# Design review: a minibinder against TusB

The target is the sulfurtransferase complex subunit TusB from Zhongshania.

Target sequence: MRLHILNSPESLSRCQSLLVETDSLIFIEDAAVLACRQLSGVNADISLYALDDDLKRRGIIAASNVNAVTMEEFVDLCAEHSQCLSW

Starting binder sequence: HRRYRSEVRVYREGPPGPYRELVLAYYLDEPVPAEDQPFIRDVEAPVEVKINFVGSIIIVIVRYDPNSPRERREARRAMREIDERIRALL

All structures and outcomes here are computed predictions, based on a model's assessment of the interface rather than on measurement.

## 1. Positions 19, 27 and 80

The first variant puts methionine in place of the binder's Tyr19, arginine in place of Tyr27 and alanine in place of Arg80. Only Tyr27, on strand 2, has steady contacts: it lies against target Leu51, Asp54 and Met71 and hydrogen-bonds to Asp54.

The modelled interface improves over the start, and this variant becomes the baseline. Arg27 forms salt bridges with target Asp53 and Asp54, which plausibly outweigh repulsion from the target's Arg57, although the other mutations may contribute.

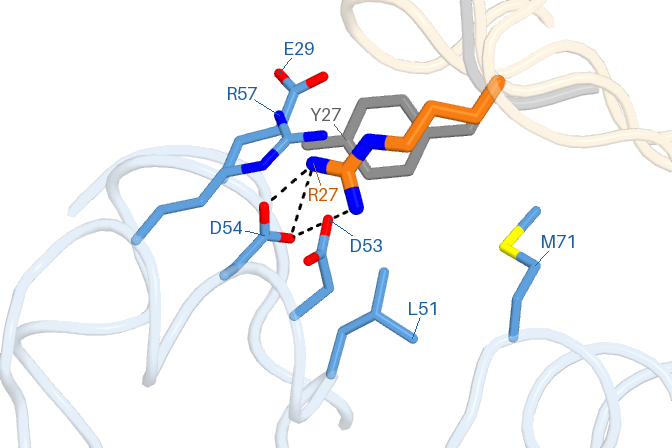
Arginine (orange) in place of Tyr27 (gray), with target residues including Asp53, Asp54 and Arg57 in blue. Each close-up shows one of several predicted models, with close polar atoms joined by dashes; the description keeps to bonds found in a majority of the models.

## 2. Positions 15, 56 and 63

Lysine goes in place of Pro15, arginine in place of Ser56 and glutamine in place of Arg63. In the binder's loops, Pro15 rests on target Glu80 and Ser56 hydrogen-bonds to target Glu29; Arg63 has no steady partner.

Predicted affinity is far lower. Lys15 only grazes the target, while Arg56 keeps the backbone hydrogen bond to Glu29 but loses serine's additional one. Neither forms a salt bridge, so nearby opposite charge seems insufficient to replace the original fit.

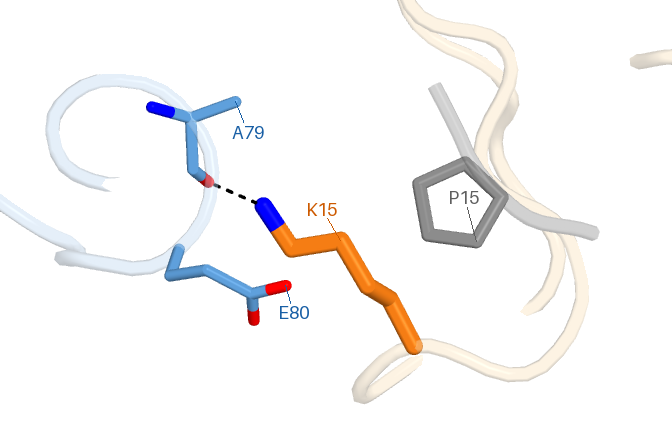
Lysine in place of Pro15 near target Ala79 and Glu80, with the old binder overlaid on the new pose.

## 3. Positions 21 and 60

This variant has glutamine in place of Glu21, which brushes target Cys78, Ala79 and His81, and proline in place of Val60, which makes no regular contact.

The modelled interaction gets stronger, and both mutations are carried forward. Gln21 hydrogen-bonds to the backbone of those same residues, at the end of a target helix. An amide can donate hydrogen bonds to carbonyls where glutamate cannot, a likely benefit, though proline's share is unknown. The gain comes despite Arg27 losing target Asp53 and Ile57 losing target Phe74.

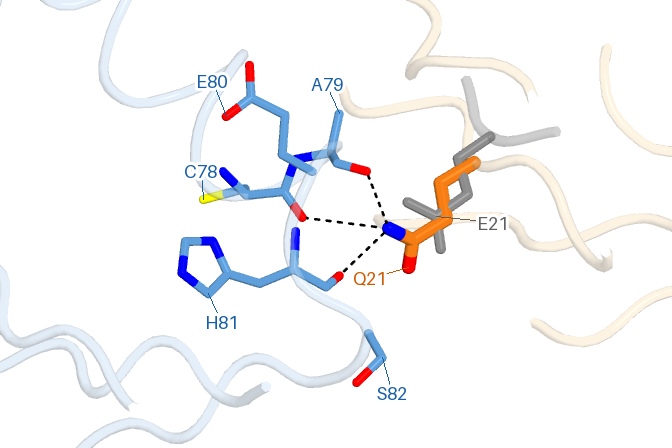
Glutamine in place of Glu21 beside target Cys78, Ala79 and His81.

## 4. Positions 10 and 12

Strand 1 takes phenylalanine in place of Val10 and leucine in place of Arg12. Both original residues lie against target Glu72 and Val75, and Val10 also reaches Met71.

The modelled interface deteriorates sharply. Neither new side chain holds a contact, and binder Glu7, Val8 and Arg63 lose theirs too. The ring may be too large to fit between the strand and the target helix.

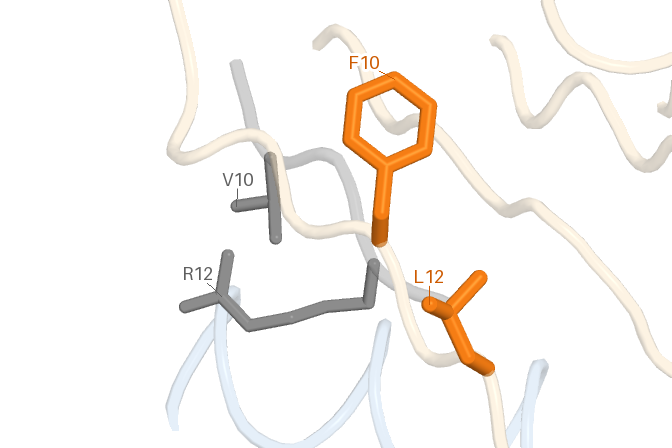
Phenylalanine in place of Val10 and leucine in place of Arg12, with the old binder overlaid on the new pose.

## 5. Positions 14 and 23

Threonine goes in place of Gly14, which skims target Ala79, and arginine in place of Val23, which sits against target Val75, Cys78 and Ala79.

The result is a much weaker modelled interaction. The binder shifts, neither new residue engages the target, and strand 1 loses contacts. A long, charged side chain probably suits this nonpolar patch poorly.

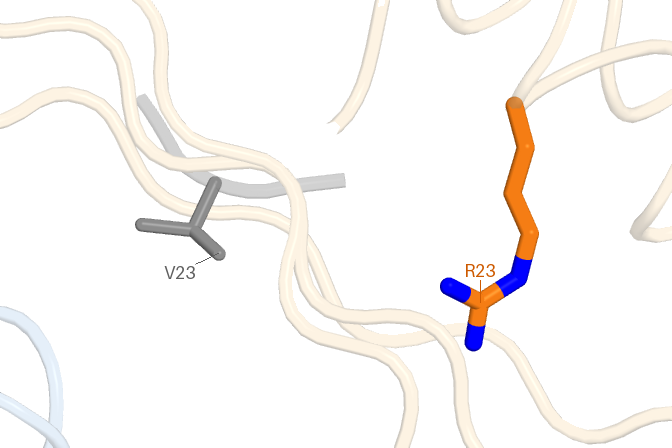
Arginine in place of Val23, with the old binder overlaid on the new pose.

## 6. Positions 27 and 57

Here glutamate stands in place of Arg27 and valine in place of Ile57. Arg27 pairs with target Asp54 close to target Arg57, while binder Ile57 touches target Met71.

Predicted affinity is much lower. Glu27 bridges to the target's Arg57 but sits near its Asp53 and Asp54, and binder Glu7 loses its own bridge to that arginine. Val57 meets target Ile28 instead of Met71. Repulsion from the aspartates is a likely contributor.

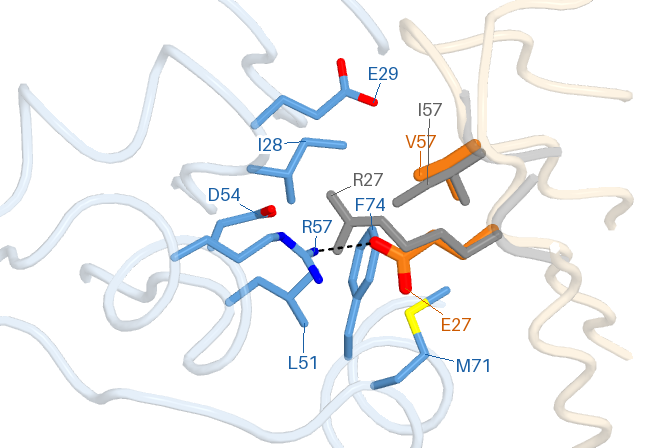
Glutamate in place of Arg27 and valine in place of Ile57, with target Ile28, Asp54, Arg57 and Met71.

## 7. Positions 23 and 26

Strand 2 receives methionine in place of Val23 and phenylalanine in place of Tyr26. Val23 covers target Val75, Cys78 and Ala79; Tyr26 just reaches target Met71.

The modelled interface deteriorates markedly. Met23 loses Cys78, and Phe26 has no lasting contact. Binder Pro15, Gln21 and Ile61 part from target Glu80, His81 and Cys84 respectively, suggesting that the longer methionine unsettles the surrounding fit.

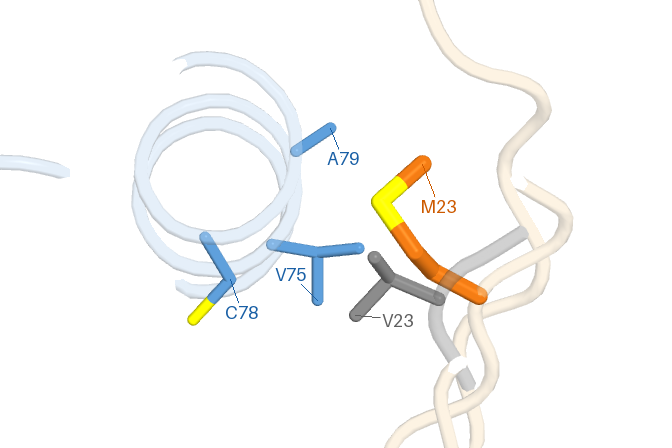
Methionine in place of Val23 with target Val75, Cys78 and Ala79.

## 8. Positions 10, 25 and 57

The mutations are glutamine in place of Val10, glutamate in place of Ala25 and phenylalanine in place of Ile57. The original residues all meet target Met71, with Ala25 only lightly touching it and Val75.

Predicted affinity is far lower. The binder cannot be placed reliably, so contacts offer no explanation. Added bulk and polarity against a hydrophobic surface are possible causes.

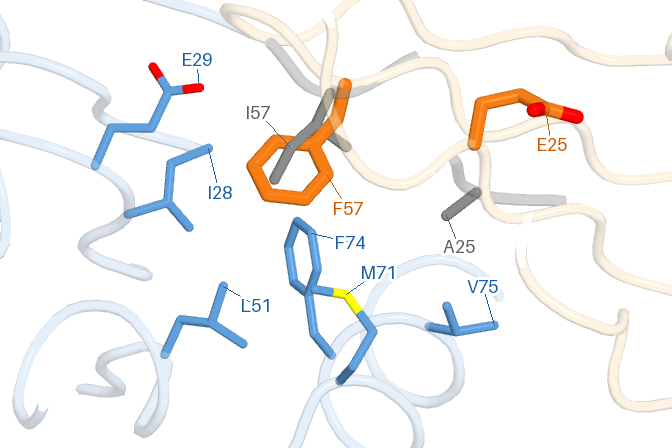
Phenylalanine in place of Ile57 and glutamate in place of Ala25, with target Ile28, Met71, Phe74 and Val75.

## 9. Positions 23 and 26

Isoleucine now goes in place of Val23, over target Val75, Cys78 and Ala79, again with phenylalanine in place of Tyr26, which grazes target Met71.

The modelled interaction gets weaker. Ile23 keeps valine's partners, while binder Pro15 moves from target Glu80 to Ala79. The loss is smaller than with methionine, so a branched side chain appears to fit better; the remaining cost could come from either mutation.

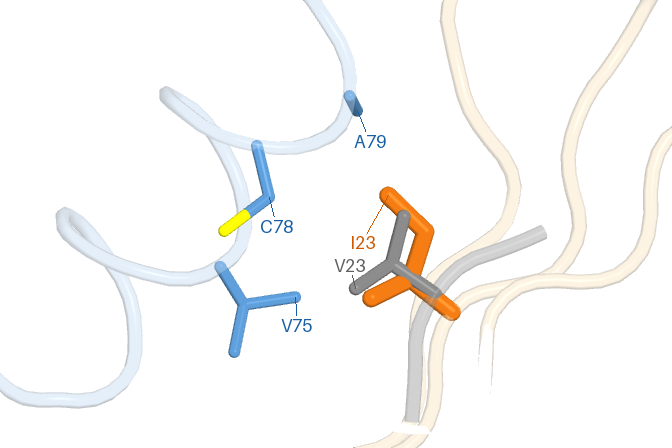
Isoleucine in place of Val23 with target Val75, Cys78 and Ala79.

## 10. Positions 25, 55 and 59

This variant carries methionine in place of Ala25, histidine in place of Gly55 and glutamine in place of Ile59. Ala25 skims target Met71 and Val75, Gly55 skims target Asn7 and Glu29, and Ile59 rests on target Phe74 and Cys78.

The modelled interface deteriorates badly. Met25 presses against target Met71, Phe74 and Val75, and His55 against Glu29, but Gln59 loses Phe74, Val10 loses Met71 and Ser56 loses its backbone bond to Glu29. The new contacts may be displacing better ones.

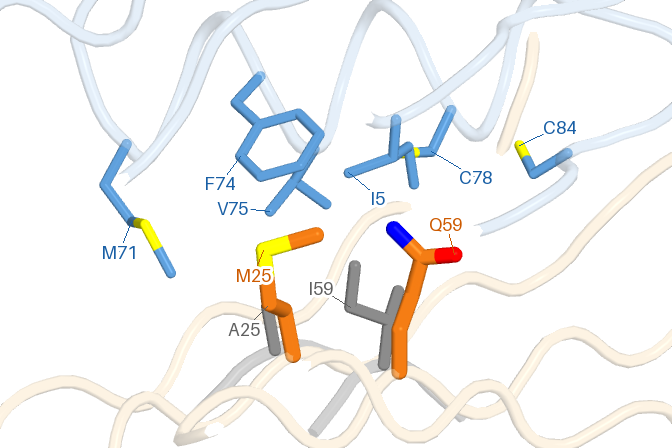
Glutamine in place of Ile59 and methionine in place of Ala25, with target Met71, Phe74, Val75 and Cys78.

## 11. Positions 7, 12 and 61

Lysine goes in place of Glu7, tyrosine in place of Arg12 and valine in place of Ile61. Glu7 bridges to target Arg57, Arg12 lies along target Glu72 and Val75, and Ile61 touches target Cys84.

Far lower predicted affinity follows. None of the replacements keeps a steady contact. Charge reversal probably breaks the bridge, and valine may be too short to reach Cys84.

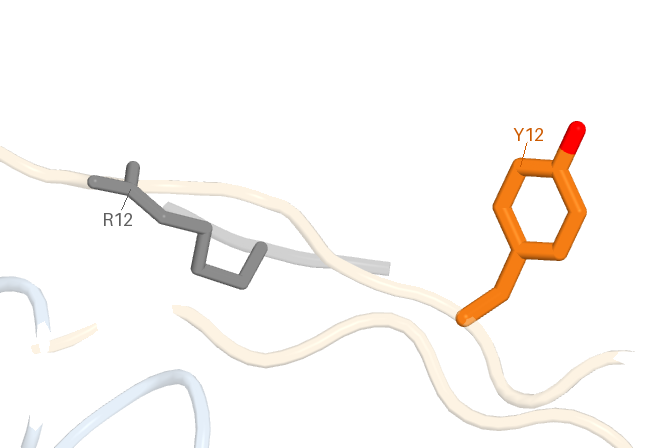
Tyrosine in place of Arg12, with the old binder overlaid on the new pose.

## 12. Positions 12 and 21

Alanine stands in place of Arg12, which contacts target Glu72 and Val75, and tryptophan in place of Gln21, which bonds to the target backbone at Cys78, Ala79 and His81.

The modelled interaction is weaker than the baseline's. Ala12 scarcely reaches the helix, and Trp21 leans on target Ser82, whose backbone bond with binder Arg63 disappears. Aromatic contact apparently does not repay the lost packing and hydrogen bonds.

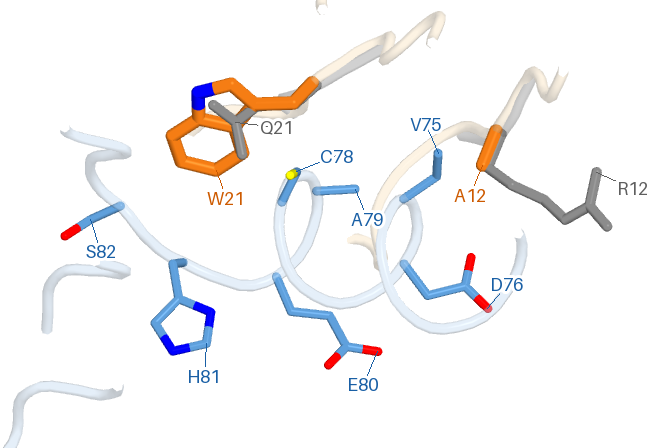
Tryptophan in place of Gln21 and alanine in place of Arg12, with target Val75, Asp76, His81 and Ser82.

## 13. Positions 15 and 21

Arginine goes in place of both Pro15, which rests on target Glu80, and Gln21, which bonds to the end of the target helix.

Predicted affinity is lower. Arg15 gains a salt bridge to Glu80, and Arg21 touches target Ser82 and bonds to the backbone of Ala79 and His81, but not Cys78. The contacts do not clearly explain the loss; immobilizing flexible arginines may carry a cost.

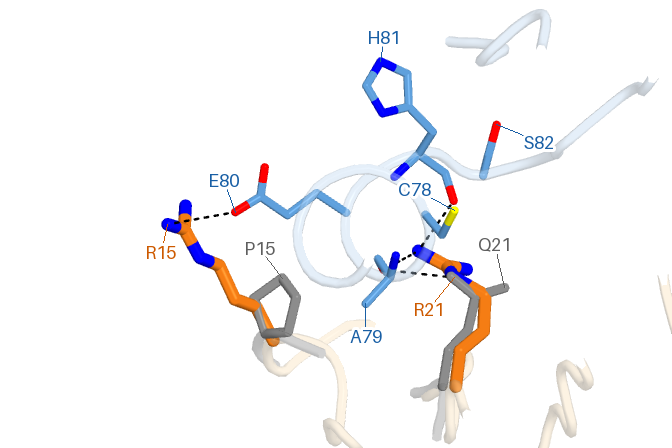
Arginine in place of Gln21 and Pro15, with target Cys78 through Ser82.

## 14. Positions 8 and 10

Strand 1 takes isoleucine in place of Val8 and alanine in place of Val10. Both valines touch target Met71, and Val10 also meets Glu72 and Val75.

The modelled interface deteriorates substantially. Ile8 retains Met71, whereas Ala10 keeps only Glu72 and Val75. Alanine may leave a gap against the helix, though isoleucine's extra bulk could also matter.

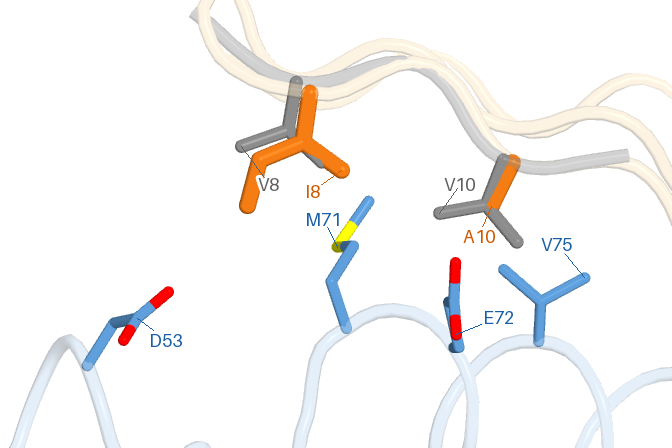
Alanine in place of Val10 and isoleucine in place of Val8, with target Met71, Glu72 and Val75.

## 15. Positions 10, 54 and 63

Alanine in place of Val10, against the same helix, now accompanies isoleucine in place of Val54 and alanine in place of Arg63. Val54 contacts target Asn7, Ile28 and Ser86; Arg63 bonds to the backbone of target Ser82.

The modelled interaction gets much weaker. Ile54 adds target Ile5, but Ala10 again misses Met71, Ala63 has no partner, and Gln21 loses its bonds to target Ala79 and His81. The two truncations are plausible causes.

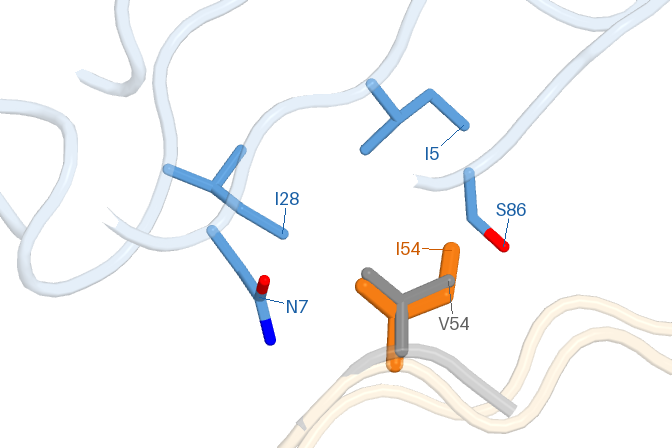
Isoleucine in place of Val54 with target Ile5, Asn7, Ile28 and Ser86.

## 16. Positions 25 and 57

Histidine goes in place of Ala25, which brushes target Met71 and Val75, and tryptophan in place of Ile57, which lies against Met71.

Predicted affinity is much lower. The model finds no dependable arrangement for the complex, so crowding by the rings around Met71 remains a conjecture.

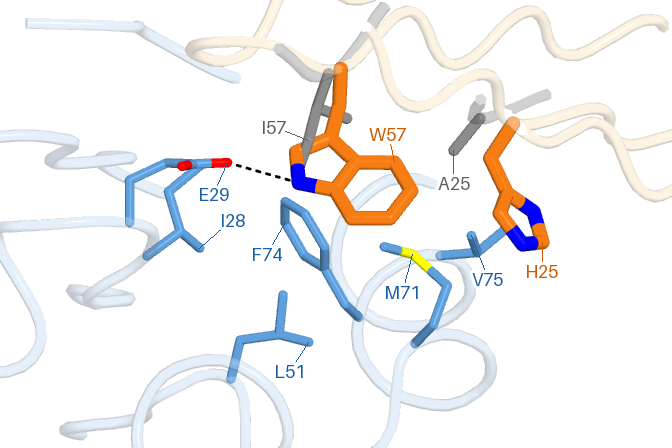
Tryptophan in place of Ile57 and histidine in place of Ala25, with target Ile28, Met71, Phe74 and Val75.

## 17. Positions 26 and 52

This variant has tryptophan in place of Tyr26 and valine in place of Asn52. The original residues make glancing contact with target Met71 and Cys84, respectively.

The modelled interface improves, and both mutations join the baseline. Trp26 has no steady contact, and Val52 only brushes target Ile5, Cys84 and Ser86. Binder Ile57 gains target Ile28 and Phe74, while Ser56 loses a hydrogen bond to target Glu29. The benefit may be indirect, perhaps through valine's preference for strands, but neither mutation can be credited alone.

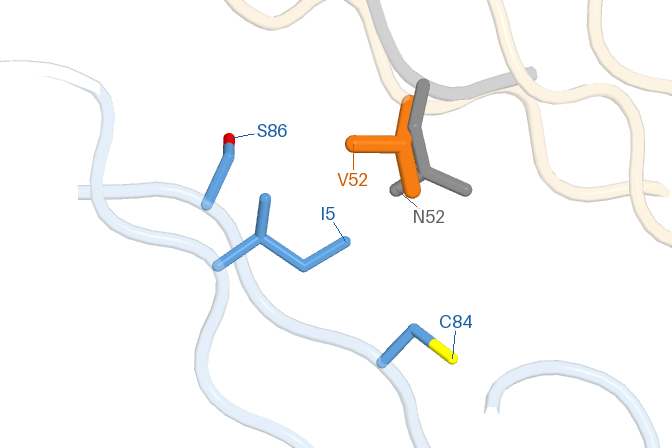
Valine in place of Asn52 with target Ile5, Cys84 and Ser86.

## 18. Positions 12 and 25

Glutamate goes in place of Arg12 and lysine in place of Ala25. In this baseline, Arg12 lies along target Glu72 and Val75 and bridges to Asp76; Ala25 skims target Met71 and Val75.

The modelled interaction gets far weaker, leaving no trustworthy pose to inspect. Glutamate would be expected to repel the acidic helix, and lysine would bring charge to a nonpolar patch.

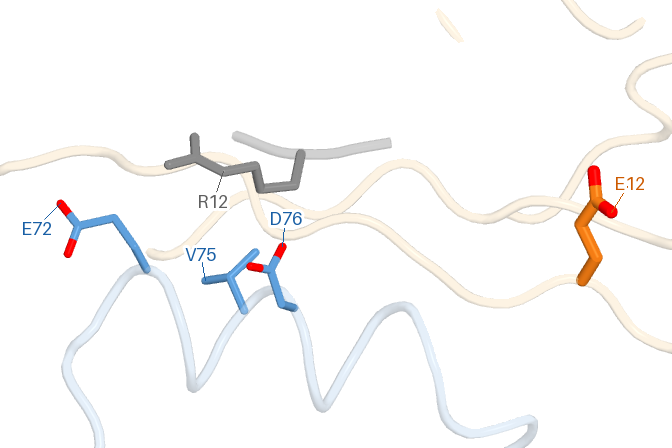
Glutamate in place of Arg12 with target Glu72, Val75 and Asp76, the variant overlaid on the earlier pose.

## 19. Positions 10, 12 and 53

The mutations are threonine in place of Val10, glutamate in place of Arg12 and tyrosine in place of Phe53. Val10 and Arg12 together engage target Met71, Glu72, Val75 and Asp76; Phe53 grazes target Ser86.

The modelled interface deteriorates severely. Tyr53 makes a backbone hydrogen bond with Ser86, but Thr10 only skims target Ala79, Glu12 has no steady partner, and binder Glu7 and Val8 lose their contacts. Added polarity and negative charge probably loosen strand 1 from the helix.

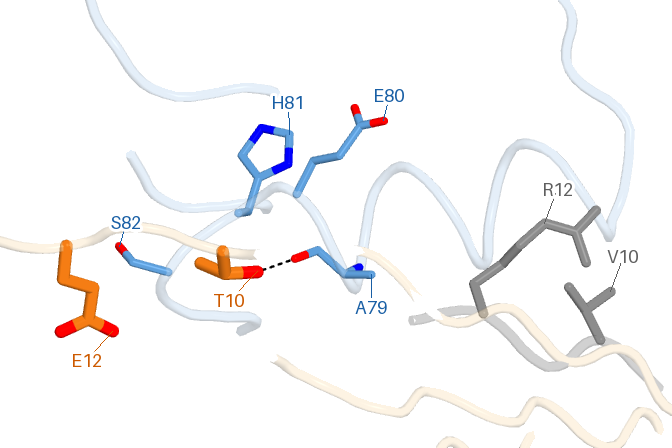
Threonine in place of Val10 and glutamate in place of Arg12 near target Ala79 through Ser82, with the old binder overlaid on the new pose.

## What the predictions favor

Variant 17 is the best design, with a confidently modelled interface and far higher predicted affinity than the start. It carries Met19, Gln21, Trp26, Arg27, Val52, Pro60 and Ala80.

Final sequence: HRRYRSEVRVYREGPPGPMRQLVLAWRLDEPVPAEDQPFIRDVEAPVEVKIVFVGSIIIPIVRYDPNSPRERREARRAMAEIDERIRALL

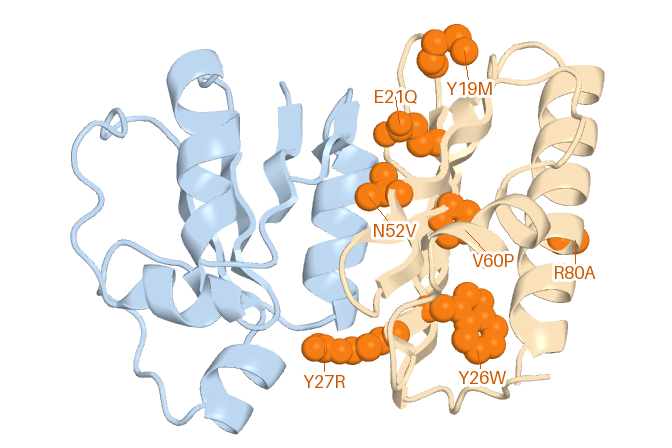
The final complex, with the target pale blue, the binder pale orange and side chains that differ from the start as orange spheres.

The predictions favor compact, branched hydrophobic residues against the target helix bearing Met71, Phe74, Val75 and Cys78: valine at binder positions 8, 10 and 23, and isoleucine at 57 and 59. Binder Val54 and Ile61 extend this surface onto the target's strands.

Around that core, they favor matched polar groups. Binder Glu7, Arg12 and Arg27 pair with target Arg57, Asp76 and Asp54, respectively. Binder Gln21, Lys50 and Arg63 hydrogen-bond to the target backbone between Ala79 and Cys84, and Ser56 makes a backbone bond with target Glu29.

Because mutations come in combinations, individual blame is uncertain. Still, the predictions argue against resizing Val10, enlarging Val23 or Ala25, adding polarity to the core, putting aromatic rings at binder position 57, replacing Arg12 or Pro15, and placing negative charge at 12 or 27.